# Fitting a nanobody to a HicB antitoxin

The target is a HicB-family antitoxin from a *Lentilactobacillus* toxin-antitoxin system. Its binding site spans strands and an adjoining helix, with hydrophobic patches bordered by charged residues.

Target sequence: MKRQKNIVIYPAVFDPDVGGINVTFPDVPEAITFGKNDNDAAYYANDVLGLVLANRKNLPKSSTVKDIKLTDGQYVVMIAVDLDEAKKKIKSPTVRKNTTIPADLDEKAREAGINFSEVLTEALKDKLDE

Starting nanobody: DVQLVESGGGLVQAGGSLRLSCAASGFTSIVANAYWGRQAPGKGREWVSDIFFLGDRTYYASSVKGRFTISRDNAKNTLYLQMNNLKPEDTALYYCVKPFLSGGKVVRVWGQGTQVTVSS

This is the structural model for those sequences.
């Protein structure tokens, strides 16, 4: 089965000045960034929007483009973010743990290409009901 | 009060290295990228390098690419610029800039700068 994408879209206000393009989101005031040109600003806009929204319980309502008040030189760019991909970019701090497992299990897991850290992490999340 | 304080500048011979720091203090609930700029004597301000909040995306002016490395430590609220293979043309006042959202409007906060002088 194909996984359903979790895409959200918000208007960004691009505001050029001598140093580049400032980016704000009327609906997501925590998300500000800038870039040296439109493409650069759009890349950072996607990144910052995803970072702010990835773990948000309640997503803000997206404004209608025509209702956004602009000053001279400003323009709107619609920014789409895949929230599932944004969550992958957010990394928790990690610690090293020394442990032991049965030797035959170790051999089988290595032959299967299993990532021990990923398996341990997932198992702990299951035990903690996360 | 938002404040940016640069340090680490000085006099260095061509080919040398310096590491600049920019310490940020004040209210910082906004997730944003940051950048280094510089201003050479008698010239306008020049963008040097910027970095995304997570540190995973960086950009450099062509004049410094391959020689300068921008980084950040969000736990210390500090931005860095490692400058290697310095040239006399790199002589400038170096300053950091962070955007700040005040009353629904973006303003850019500038540090006082730290002087870098590269002798031949």

All structures and binding effects here are computed, not measured. Each step mutates the incumbent, the best design so far. Numbering runs sequentially along each chain, and CDR1 to CDR3 are the nanobody's binding loops.

## CDR1, CDR2 and the target helix

What does F53V+Y59H do in CDR2? Predicted binding hardly changes, so the incumbent stays. The smaller V53 only grazes target L51, while H59 still rests against target Y44 and adds a hydrogen bond. The effects may offset each other.

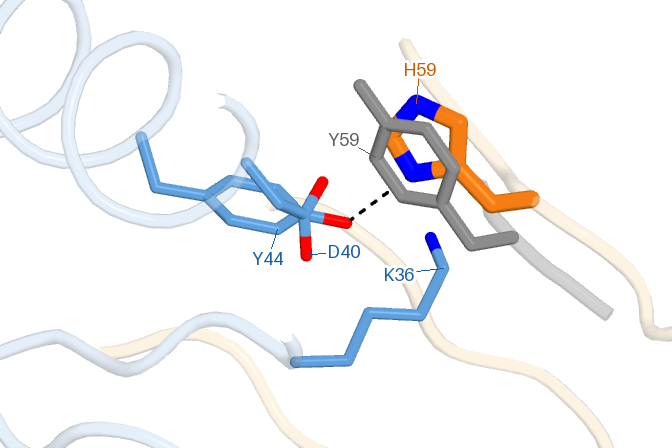
Y59H near target K36, D40 and Y44, with the old side chain gray, the new one orange and target residues blue. In every panel, a dashed line is a polar contact in that particular model; only those that persist from model to model count as bonds in the text.

How about I30V+R57L, across CDR1 and CDR2? The pair is predicted to be harmless but is not kept. Valine loosens the contact with target I32, and leucine gives up arginine's packing against target Y44 and salt bridge to D47. That bridge appears dispensable.

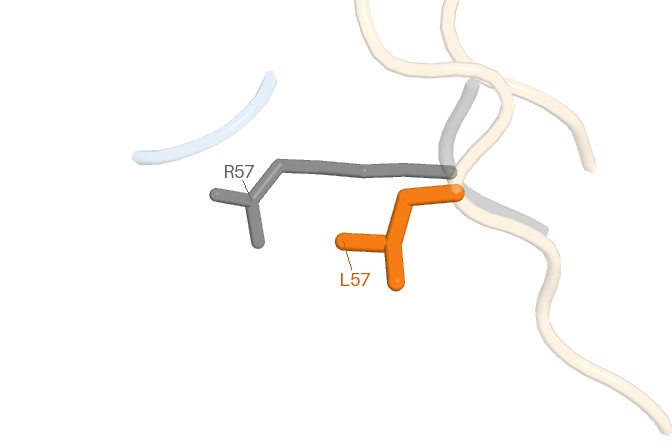
R57L, with the old binder laid onto the new pose.

Does V31Y+Y59S help? It is predicted to boost binding and becomes the incumbent. In CDR1, Y31 lies against target L51, where valine met both V48 and L51. In CDR2, S59 leaves target Y44 and just brushes K36. These contacts do not explain the gain.

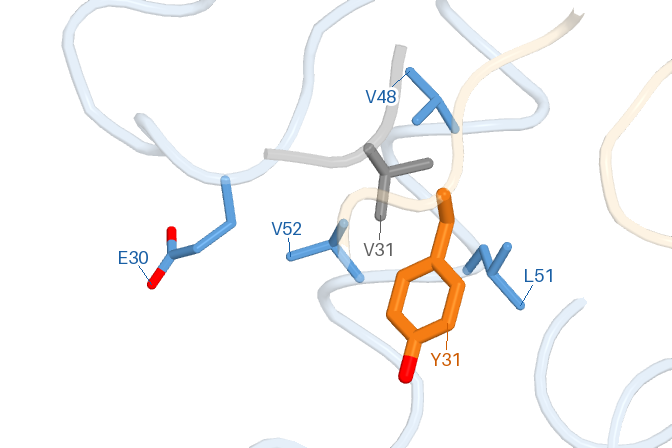
V31Y with target E30, V48, L51 and V52.

## Around the target strands

What happens with K105H in CDR3? Predicted binding is about the same, and the incumbent stands. Histidine loses lysine's salt bridge to target D15 and finds no lasting partner, suggesting that this charge pair contributes little.

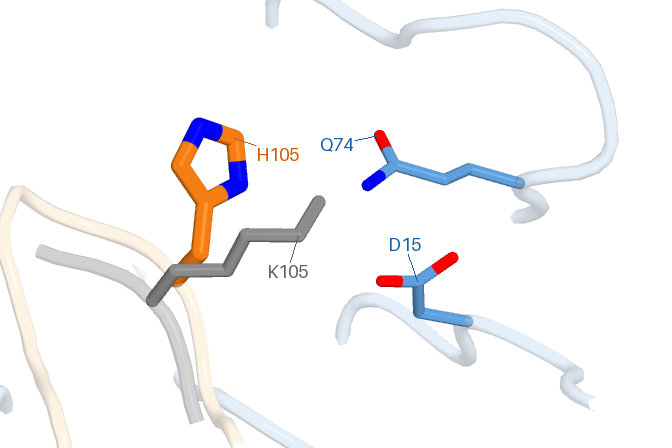
K105H with target D15 and Q74.

How does Y35K+S59I fare? It is a poorer predicted binder and is dropped. K35 in CDR1 still meets target F34, and I59 grazes target Y44 instead of K36. The pose shifts, however, separating binder W47 from target K36 and binder F52 from target V48 and L51. A charge beside the hydrophobic F34 ring may be unwelcome.

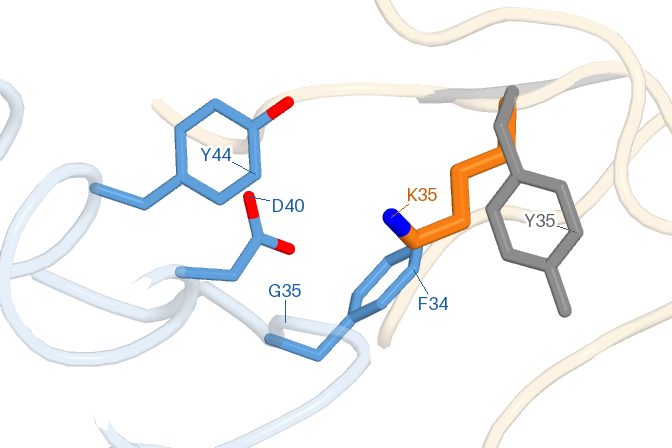
Y35K with target F34, G35, D40 and Y44, the old binder laid onto the new pose.

And Y35L+F100D? This pair is predicted to be helpful and gives the new incumbent. Leucine takes over tyrosine's contact with target F34, while position 100 in CDR3 skims target I32 before and after. A compact hydrophobe may suit F34, or aspartate may suit a position with little to bury, but neither is tested alone.

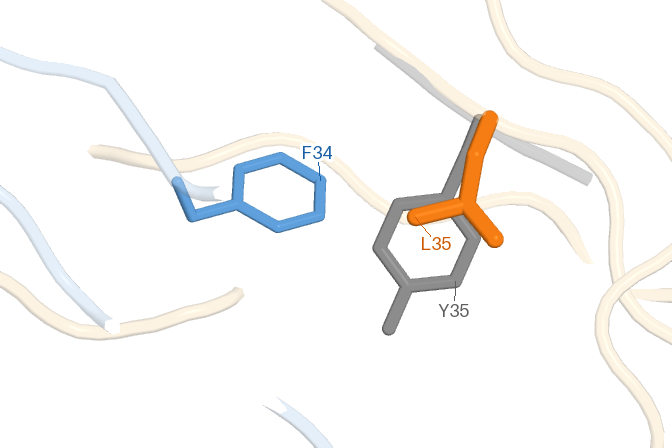
Y35L beside target F34.

What comes of P99M+V106S in CDR3? It is predicted to diminish binding sharply and is rejected. Methionine keeps proline's contact with target F34 and adds N22 and I32, but serine largely surrenders valine's packing against target N22, T24 and I32. Losing that packing, proline's rigidity or both could be responsible.

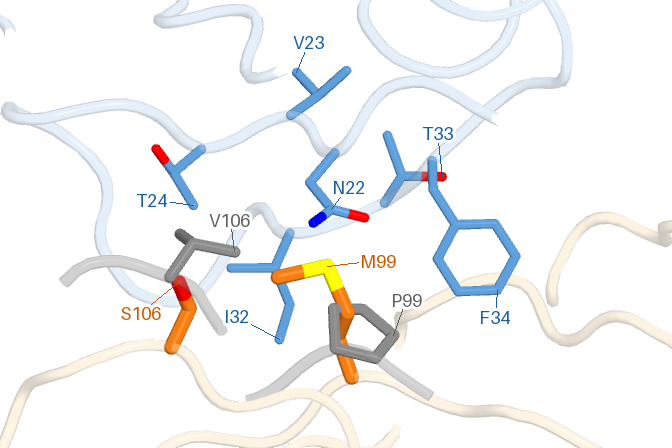
P99M+V106S with target N22, V23, T24, I32, T33 and F34.

## Where strand meets helix

Does N33H in CDR1 make a difference? It is predicted to be neutral and is not adopted. Histidine preserves the hydrogen bond to the target's F34 backbone and the packing against F34 and Y44. The hydrogen bond to target T33 disappears at no evident net cost.

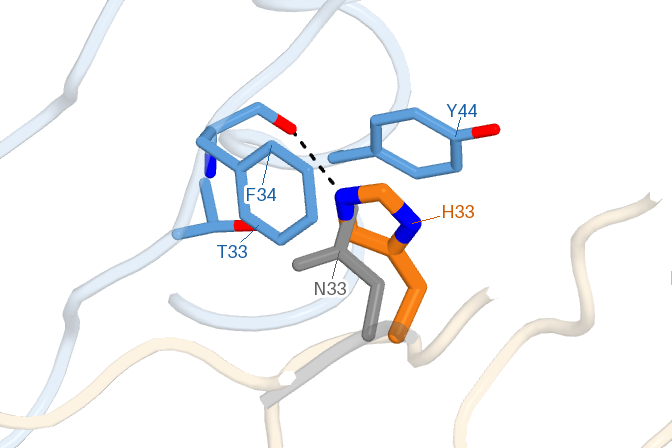
N33H with target T33, F34 and Y44.

What about N33S+R57G? This variant is less likely to bind, by the model, and is set aside. Serine holds on to target T33 and Y44 but loses F34, backbone bond included. Glycine abandons arginine's contacts with target Y43, Y44 and D47. Since R57L is tolerated in an earlier pair, the lost F34 contact or glycine's flexibility seems the likelier cause.

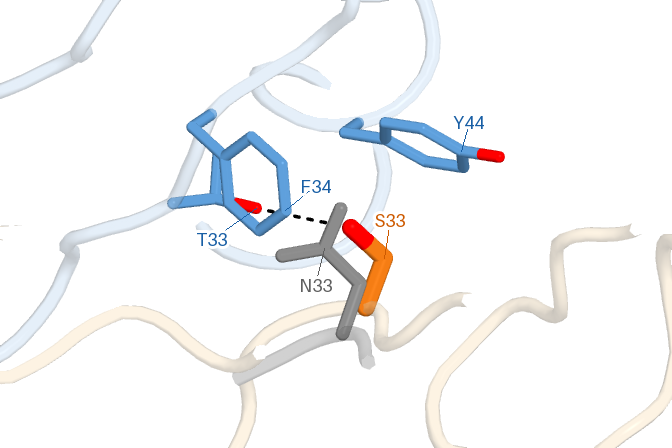
N33S with target T33, F34 and Y44.

Where does D50F+L54Q in CDR2 lead? To a far poorer predicted binder, which is discarded. In the incumbent, D50 forms a salt bridge with target K36 and a hydrogen bond with Y44, while L54 leans on target L51 and K89. Phenylalanine can make neither polar bond, and glutamine is less hydrophobic than leucine. The variant cannot be placed reliably, so its contacts are unknown.

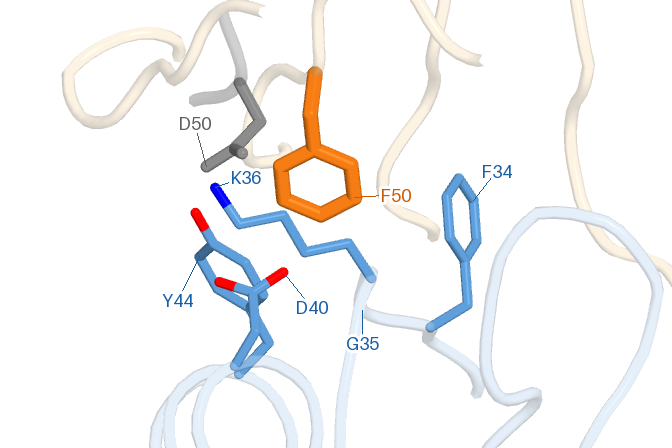
D50F with target F34, G35, K36, D40 and Y44.

How does N33H+D56G compare? It is predicted to be very harmful, so the incumbent remains. H33 retains asparagine's contacts, but G56 in CDR2 loses the salt bridge to target K89, and binder D50 loses its bridge to target K36. Because N33H alone is harmless, D56G is implicated, perhaps through lost charge or a looser loop.

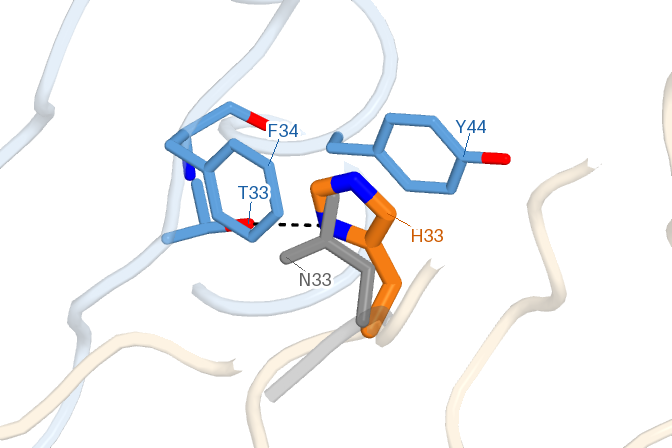
N33H in the double mutant, with target T33, F34 and Y44.

## Target F34 and its neighbors

What does L35F+P99M bring? The design is much less likely to bind, by the model, and is not kept. F35 meets target F34 as leucine does, and M99 again spreads onto target N22 and I32, yet binder D50 and D56 lose their salt bridges. Both steps containing P99M fare badly, which casts suspicion on it without isolating it.

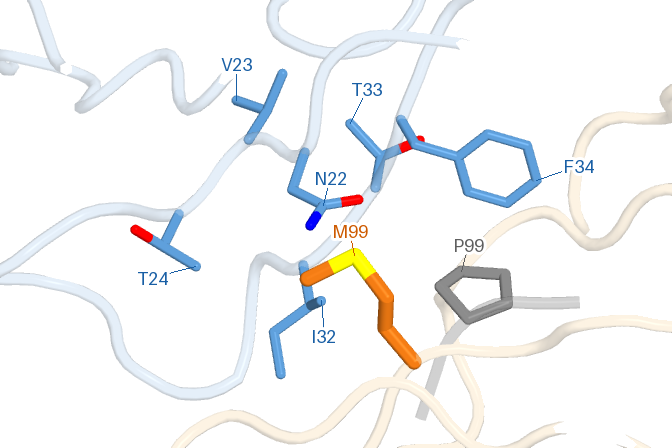
P99M with target N22, V23, T24, I32, T33 and F34.

Does L35V+D100T move the prediction? Scarcely: it is predicted to be harmless, and the incumbent holds. Valine maintains the contact with target F34, and threonine, like aspartate, only brushes target I32. Both positions seem to allow some variety.

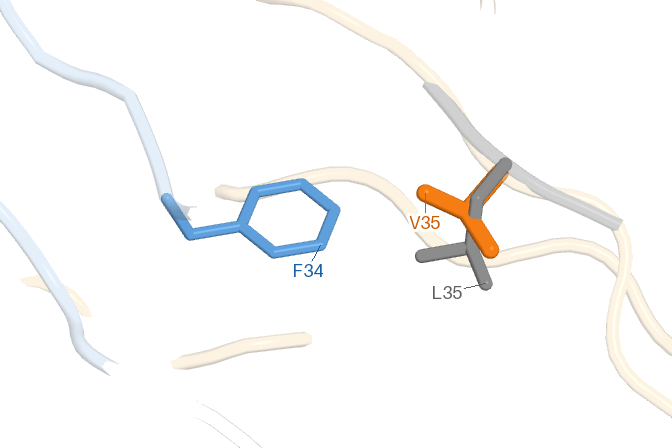
L35V beside target F34.

What is the effect of R57K+R108P? It is predicted to diminish binding greatly and is dropped. Lysine conserves the salt bridge to target D47. In CDR3, proline forfeits arginine's salt bridge to target D17, its hydrogen bonds to N22 and the V18 backbone, and its packing against F34. That broad loss makes R108P the likelier cause.

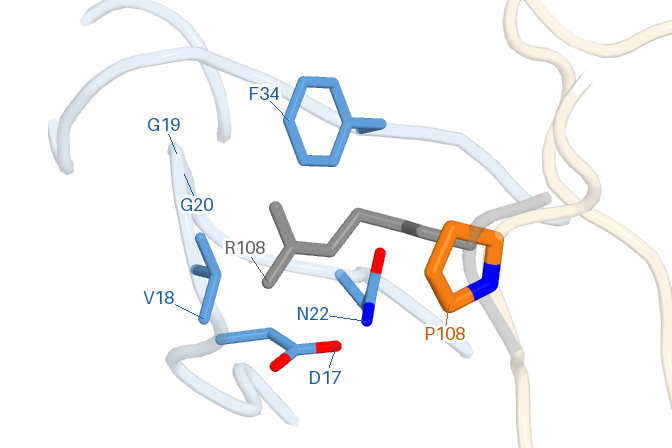
R108P with target D17, V18, G19, G20, N22 and F34.

## Along the helix face

How does F52N in CDR2 turn out? It is a better predicted binder and becomes the incumbent. Phenylalanine lies across target Y44, D47, V48 and L51, whereas asparagine touches only Y44 and D47 and hydrogen-bonds to the latter. Binder R57 meanwhile loses its bridge to D47. An amide probably suits this carboxylate better than a nonpolar ring does.

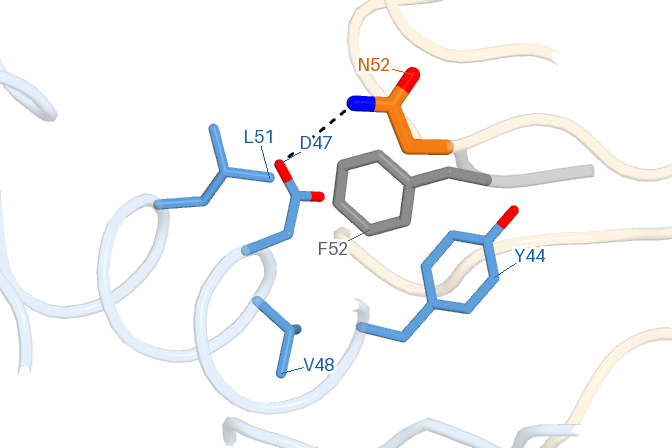
F52N with target Y44, D47, V48 and L51.

What follows from Y31I+T58K? Predicted binding stays level, and the incumbent is retained. Isoleucine sits against target V48 in place of tyrosine's L51 and V52, while K58 in CDR2 gains only a glancing contact with target Y44. Position 31 seems able to use either part of this hydrophobic patch.

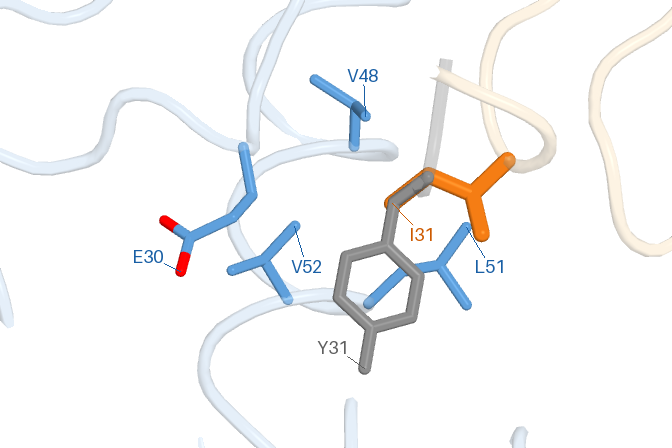
Y31I with target E30, V48, L51 and V52.

## The whole interface

The best design carries V31Y+Y35L+F52N+Y59S+F100D. It is a far better predicted binder than the start, with a confidently modelled interface.

Final sequence: DVQLVESGGGLVQAGGSLRLSCAASGFTSIYANALWGRQAPGKGREWVSDINFLGDRTSYASSVKGRFTISRDNAKNTLYLQMNNLKPEDTALYYCVKPDLSGGKVVRVWGQGTQVTVSS

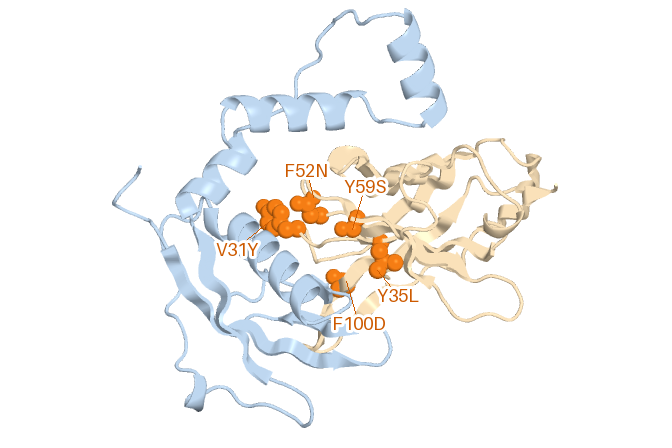
The final complex, with the target pale blue, the binder pale orange and side chains that differ from the start as orange spheres.

Against the strands, the predictions favor a compact hydrophobe, leucine or valine, at binder position 35 beside target F34, and asparagine or histidine at 33 to bond with that residue's backbone. In CDR3 they favor keeping P99 and V106 for packing and R108 for target D17 and N22, though this evidence comes from paired mutations.

Along the helix, they favor tyrosine or isoleucine at binder position 31, asparagine at 52 facing target D47, D50 facing target K36 and Y44, and L54 against target L51. Binder D56 also looks worth keeping, although its bridge to target K89 is absent from the final model.

The changes to avoid are those found in the poorer predicted binders: lysine or phenylalanine at 35, serine at 33, glycine at 56 or 57, D50F together with L54Q, and replacements of the CDR3 anchors at 99, 106 and 108.